How can a nanobody grip a patch of helices and loops where greasy side chains, charges and exposed backbone lie side by side? That is the problem posed by this target, an HTH araC/xylS-type domain-containing protein from Bacillales.

Target sequence: MESGAFAAFEQIKSKLENAYMDHHRIEKMAEEYGISASYLRKLFLKYTGMGPKEYHMHIQNQQACRYLTFTDYPVREIAKLCGFYEEYHFSKMFKQLNGVSPTAYRSSQRTGE

Starting nanobody: EVQLLESGGGEVQPGGSLRLSCAASGFTLSNYPMSWYRQAPGKQREWVSTIYTGGNIKYAESVKGRFTISRDNAKNTLYLQMSSLRAEDTAVYYCAKVSFGSDAEDADGMDYWGQGTLVTVKP

All structures and effects on binding here are computed, so they are plausible estimates rather than measurements. Each design is compared with the parent sequence, the best so far. Numbering is sequential along each chain, not by an antibody scheme, and residues belong to the binder unless assigned to the target.

## Design 1

Problem: In CDR1, Tyr32 rests against target Met50. What does p.Tyr32Phe do?

Solution: The modelled interface improves, and the edit is kept. Phe32 retains the contact, so the methionine's surroundings may simply suit a ring without a hydroxyl.

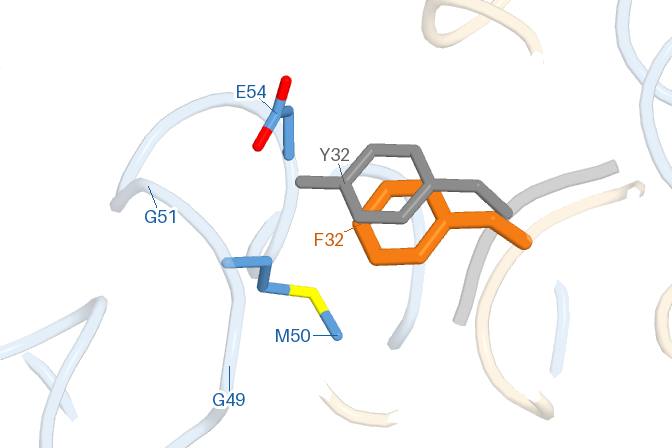
The p.Tyr32Phe edit, old side chain gray and new orange, with target Gly49, Met50, Gly51 and Glu54 in blue. Throughout, dashed lines are the polar contacts of just the one model drawn; the description keeps to bonds found in a majority of the models.

## Design 2

Problem: The backbone of CDR3's Gly101 hydrogen-bonds to target Gln96. Does p.Gly101Ser matter?

Solution: The modelled interface is essentially unchanged, and the parent sequence stays. Ser101 makes the same bond, which needs no side chain.

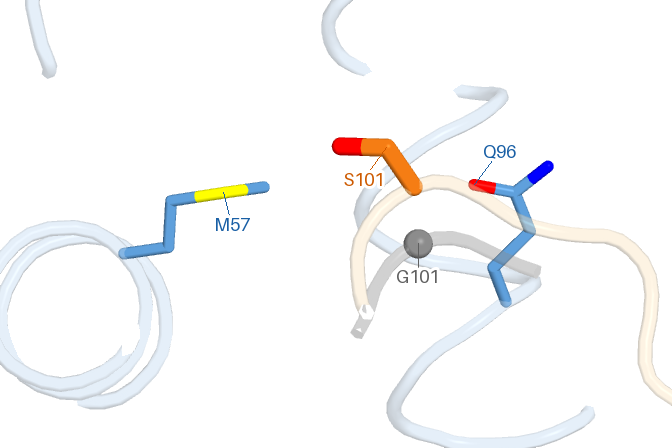
The p.Gly101Ser edit beside target Met57 and Gln96.

## Design 3

Problem: Thr28 grazes target Thr48 and Gly49, Asn31 meets target Met50, Lys58 hydrogen-bonds to target Gly99's backbone, and Ser102 brushes target Gln96. What follows from p.Thr28Ile, p.Asn31Leu, p.Lys58Asn and p.Ser102Gly?

Solution: The modelled interface deteriorates sharply, and the edits are dropped. The binder cannot be placed reliably. Asparagine may be too short to keep Lys58's bond, but no edit is isolated.

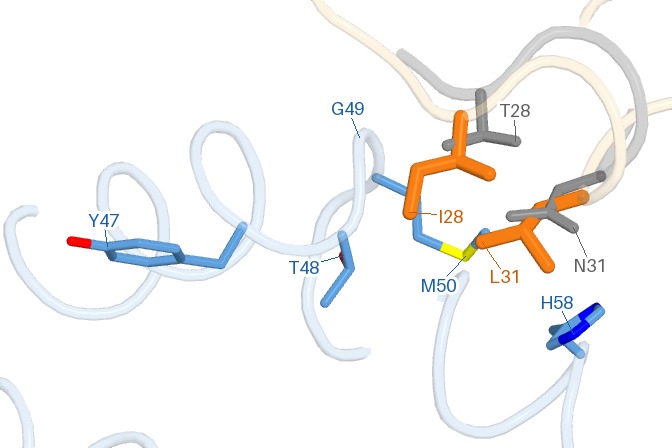
The p.Asn31Leu and p.Thr28Ile edits near target Thr48, Gly49 and Met50.

## Design 4

Problem: In CDR2, Thr53 hydrogen-bonds to target Leu97's backbone through both its backbone and its hydroxyl. How does p.Thr53Val fare?

Solution: This edit improves the modelled interface and is retained. Val53 keeps the bond between backbones, while binder Lys97 gains a salt bridge to target Glu54. The hydroxyl seems dispensable, and a similarly shaped nonpolar group may sit better beside leucine.

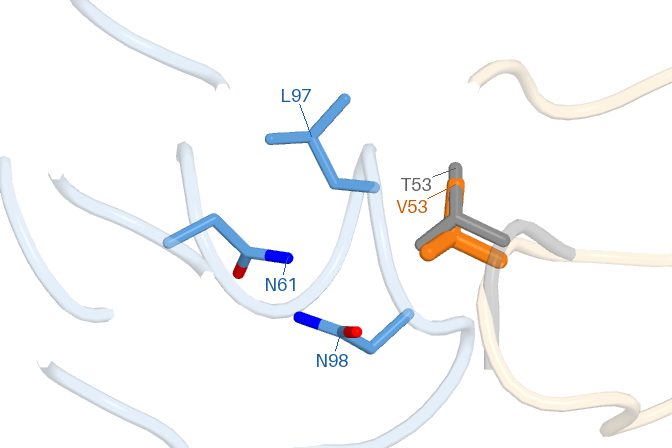
The p.Thr53Val edit with target Asn61, Leu97 and Asn98.

## Design 5

Problem: Thr28 skims target Gly49, while CDR2's Gly54 and Ile57 make no lasting contact. What comes of p.Thr28Ile, p.Gly54Ala and p.Ile57Thr?

Solution: The modelled interface deteriorates greatly, so none is kept. No dependable arrangement emerges, and the old contacts do not explain why.

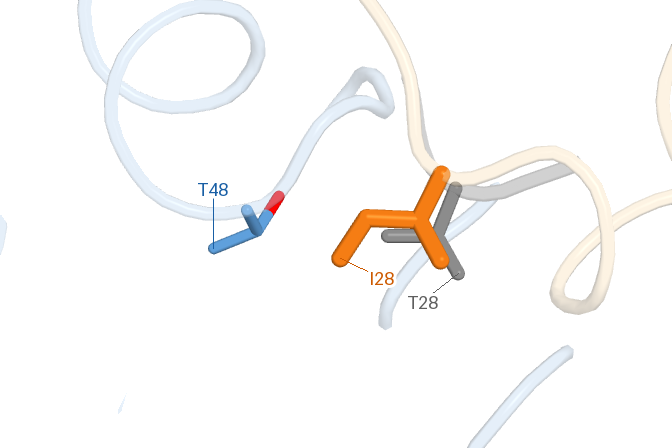
The p.Thr28Ile edit next to target Thr48.

## Design 6

Problem: Phe27 grazes target Gly49, and Lys97 pairs with target Glu54. Gly101 bonds to target Gln96, which Ser102 brushes. What happens with p.Phe27Asp, p.Lys97Leu, p.Gly101His and p.Ser102Ile?

Solution: The parent sequence stays, because the modelled interface deteriorates severely. The binder's position becomes uncertain. Replacing Phe27's ring with a charge could unsettle CDR1, and Leu97 cannot form a salt bridge, but these effects cannot be separated.

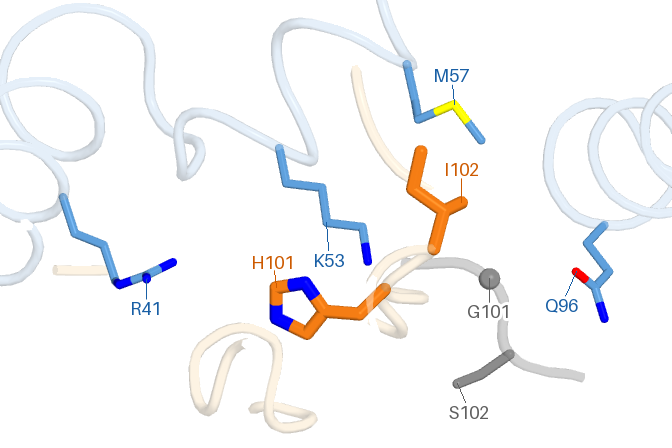
The p.Gly101His and p.Ser102Ile edits, overlaid on the earlier pose, with target Arg41, Lys53, Met57 and Gln96.

## Design 7

Problem: CDR2's Tyr52 lies along target Gln96, Leu97, Asn98 and Gly99. Gly54 has no steady partner, and Ser102 just reaches target Gln96. How do p.Tyr52His, p.Gly54Ser and p.Ser102Gly fare?

Solution: Here the modelled interface deteriorates steeply, and the set is discarded. No trustworthy pose remains. Histidine's smaller, more polar ring may cover this stretch poorly, though the other edits could contribute.

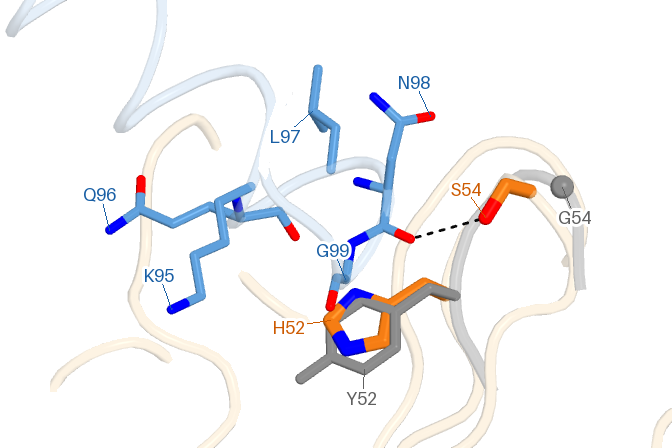
The p.Tyr52His and p.Gly54Ser edits beside target Lys95 through Gly99.

## Design 8

Problem: Tyr52 covers that same stretch, while Phe27 and Asp103 lightly touch target Gly49 and Gln96, respectively. What about p.Phe27Tyr, p.Tyr52Leu and p.Asp103Tyr?

Solution: A large deterioration of the modelled interface rules them out. Placement is again unreliable. Leucine is hydrophobic but not flat, so position 52 may need a broad ring, although this edit is not tested alone.

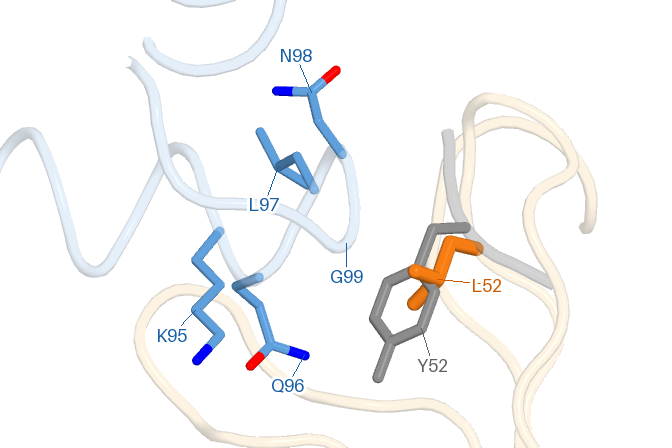
The p.Tyr52Leu edit against target Lys95 through Gly99.

## Design 9

Problem: Asn31 contacts target Met50 and His58, Gly101 bonds to target Gln96, and Ser102 grazes that glutamine. What do p.Asn31Leu, p.Gly101Leu and p.Ser102Gly do?

Solution: The modelled interface holds about level, and the parent sequence stands. Leu101 keeps the backbone bond and nestles against target Met57, Met93 and Gln96, but Leu31 reaches only target Met50. Pro33 leaves target Leu97, and target Glu54 loses both its salt bridge to Lys97 and its like-charge neighbour Asp111. Gains and losses plausibly cancel.

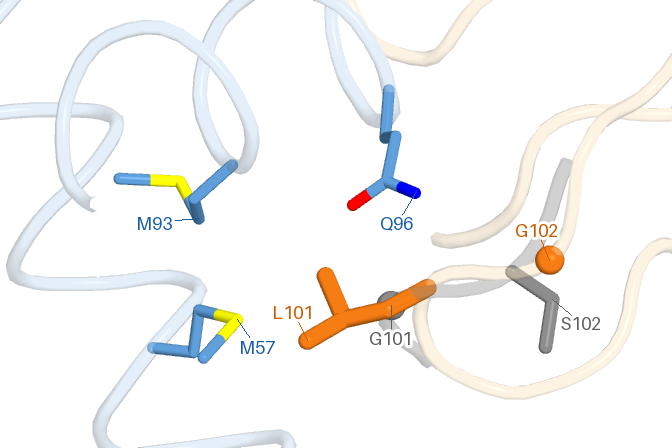
The p.Gly101Leu and p.Ser102Gly edits with target Met57, Met93 and Gln96.

## Design 10

Problem: Asn31 meets target Met50 and His58, Gly54 lacks a steady partner, Asn56 bonds to target Asn98's backbone, and Gly101 to target Gln96. What follows from p.Asn31Tyr, p.Gly54Ala, p.Asn56Ile and p.Gly101Leu?

Solution: The modelled interface improves, and all four carry forward. Tyr31 keeps both partners, Ala54 reaches target Tyr105, and Ile56 trades the hydrogen bond for contact with target Val100. Leu101 retains its bond and covers target Met57, Met93, Gln96 and Leu97. Tyr52 leaves target Gln96, and Lys97 and Asp111 again disengage from target Glu54. Added nonpolar burial probably outweighs the losses, with credit belonging to the group.

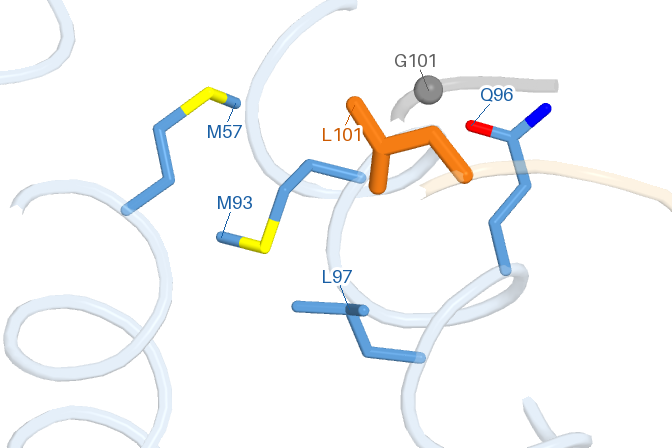
The p.Gly101Leu edit among target Met57, Met93, Gln96 and Leu97.

## Design 11

Problem: CDR1's Thr28 only skims target Thr48. What does p.Thr28Ile do alone?

Solution: It improves the modelled interface and joins the parent sequence. Ile28 settles against that threonine, probably helped by its longer nonpolar reach. Suspicion in designs 3 and 5 now falls on p.Lys58Asn and p.Ile57Thr, whose companion edits are all tolerated elsewhere.

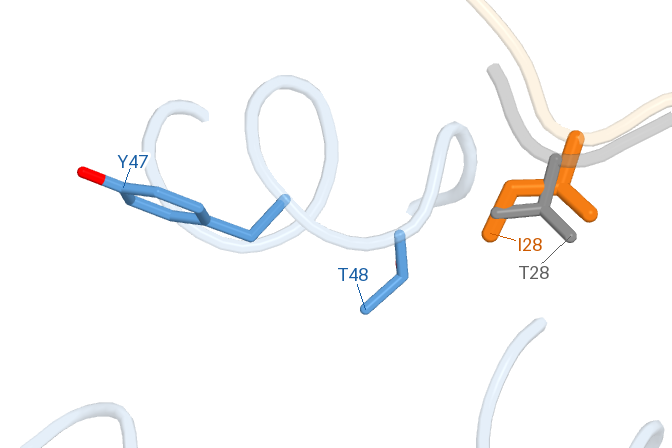
The p.Thr28Ile edit beside target Tyr47 and Thr48.

## Design 12

Problem: Tyr52 covers target Leu97 through Gly99, Ile56 leans on target Val100 and Tyr105, and Ser102 brushes target Gln96. How do p.Tyr52Glu, p.Ile56Lys and p.Ser102Asn fare?

Solution: The modelled interface deteriorates drastically, and nothing is retained. The binder has no credible placement, perhaps because burying charges against this uncharged patch strips away their water without compensation.

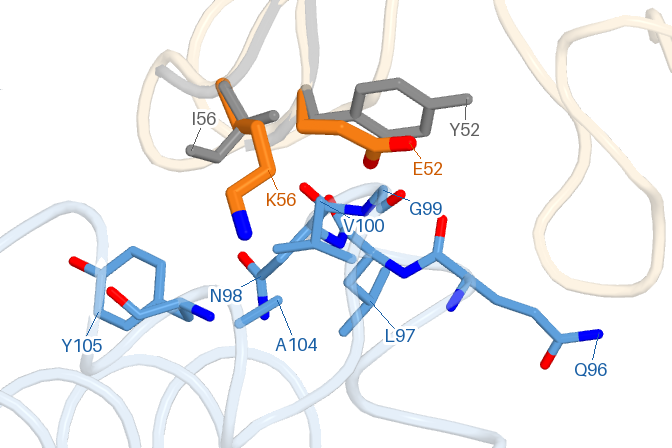
The p.Tyr52Glu and p.Ile56Lys edits, overlaid on the earlier pose, near target Gln96 through Val100 and Tyr105.

## Design 13

Problem: CDR3's Glu105 has no steady target contact. Does p.Glu105Gly matter?

Solution: The modelled interface deteriorates greatly, and the edit is dropped. Leu101 loses its packing against target Met93, Gln96 and Leu97, although Asp108 gains a salt bridge to target Arg41. Glycine's flexibility may let the loop rearrange.

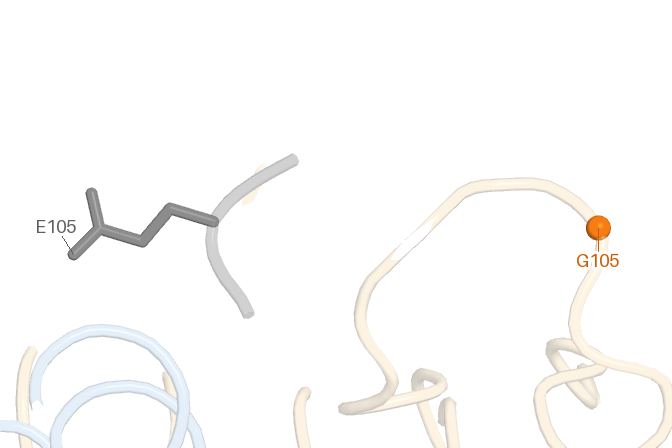
The p.Glu105Gly edit, with the old binder overlaid on the new pose and no target residue nearby.

## Design 14

Problem: Ser99, Asp106 and Met110, all in CDR3, make no lasting target contact. What results from p.Ser99Ala, p.Asp106Ser and p.Met110Val?

Solution: Together they improve the modelled interface and are kept. None gains a steady contact, but Phe100 now reaches target Met50, while Pro33 leaves target Leu97. An indirect effect on loop shape is plausible.

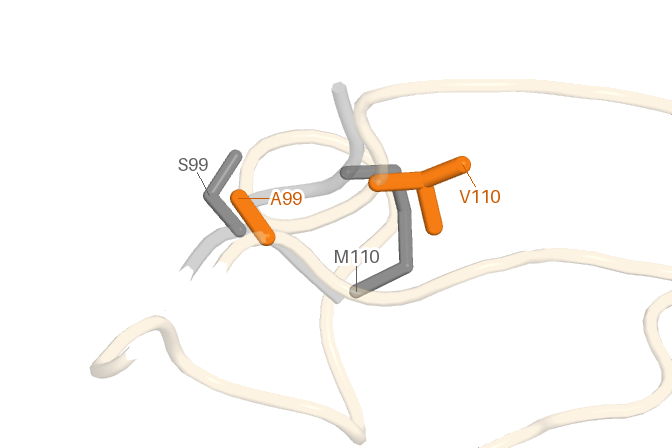
The p.Ser99Ala and p.Met110Val edits, with no target residue close enough to draw.

## Design 15

Problem: CDR3's Phe100 sits among target Met50, Glu54, Met57, His58 and Leu97. What does p.Phe100Val do?

Solution: The modelled interface deteriorates sharply, so phenylalanine stays. Binder Val100 touches only target Glu54 and Met57, and is probably too small to span the site.

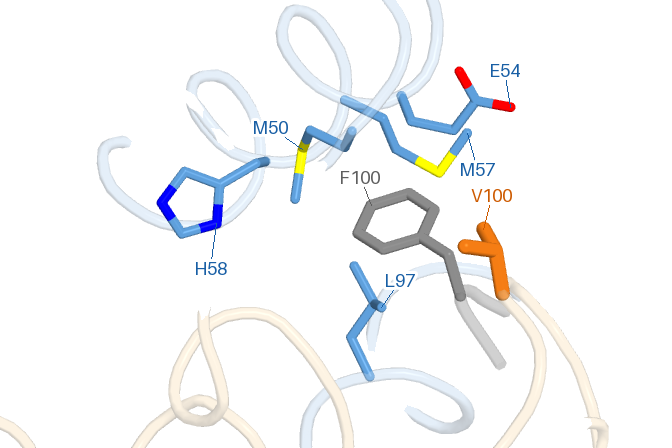
The p.Phe100Val edit with target Met50, Glu54, Met57, His58 and Leu97.

## Design 16

Problem: With Phe100 in those same surroundings, how does p.Phe100His fare?

Solution: The modelled interface deteriorates, though less severely, and the edit is discarded. His100 also reaches only target Glu54 and Met57, suggesting that a ring here must also be large and nonpolar.

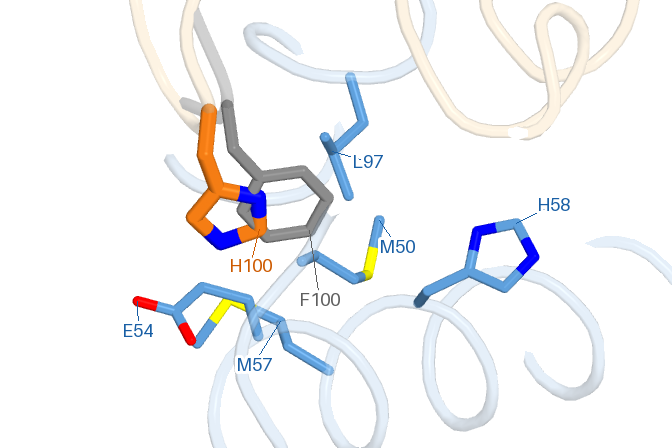
The p.Phe100His edit with target Met50, Glu54, Met57, His58 and Leu97.

## What the predictions favor

Design 14 is the best overall, with a confidently modelled interface that improves greatly on the start.

Final sequence: EVQLLESGGGEVQPGGSLRLSCAASGFILSYFPMSWYRQAPGKQREWVSTIYVAGIIKYAESVKGRFTISRDNAKNTLYLQMSSLRAEDTAVYYCAKVAFLSDAESADGVDYWGQGTLVTVKP

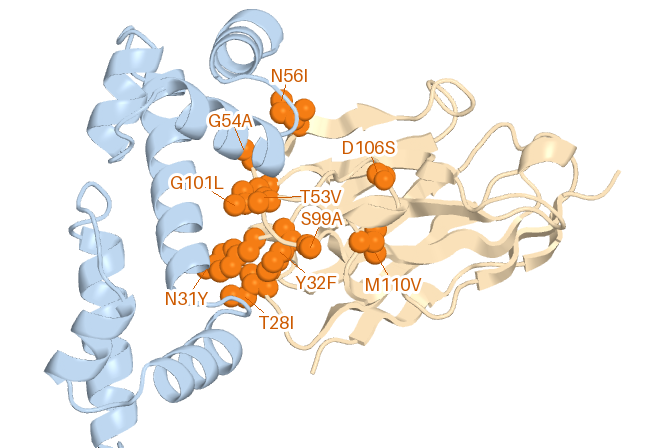
The final complex, target pale blue and binder pale orange, with side chains that differ from the start as orange spheres.

The predictions favor nonpolar packing supported by backbone hydrogen bonds. In CDR3, Phe100 supplies a large hydrophobic ring and Leu101 an aliphatic side chain, both against target Met57 and Leu97. In CDR1, aromatic Tyr31 and Phe32 cover target Met50, with isoleucine preferred to threonine at 28. In CDR2, Tyr52 lies along target Leu97 through Gly99, and nonpolar Val53, Ala54 and Ile56 together meet target Leu97, Val100 and Tyr105. Hydrogen bonds come from Lys58 and the backbones of Val53, Ala54 and Leu101.

They disfavor a smaller or more polar side chain at binder position 100 and glycine at 105. Less certainly, since these edits come only in groups, they argue against replacing Tyr52, Ile57 or Lys58, or placing a charge at 56.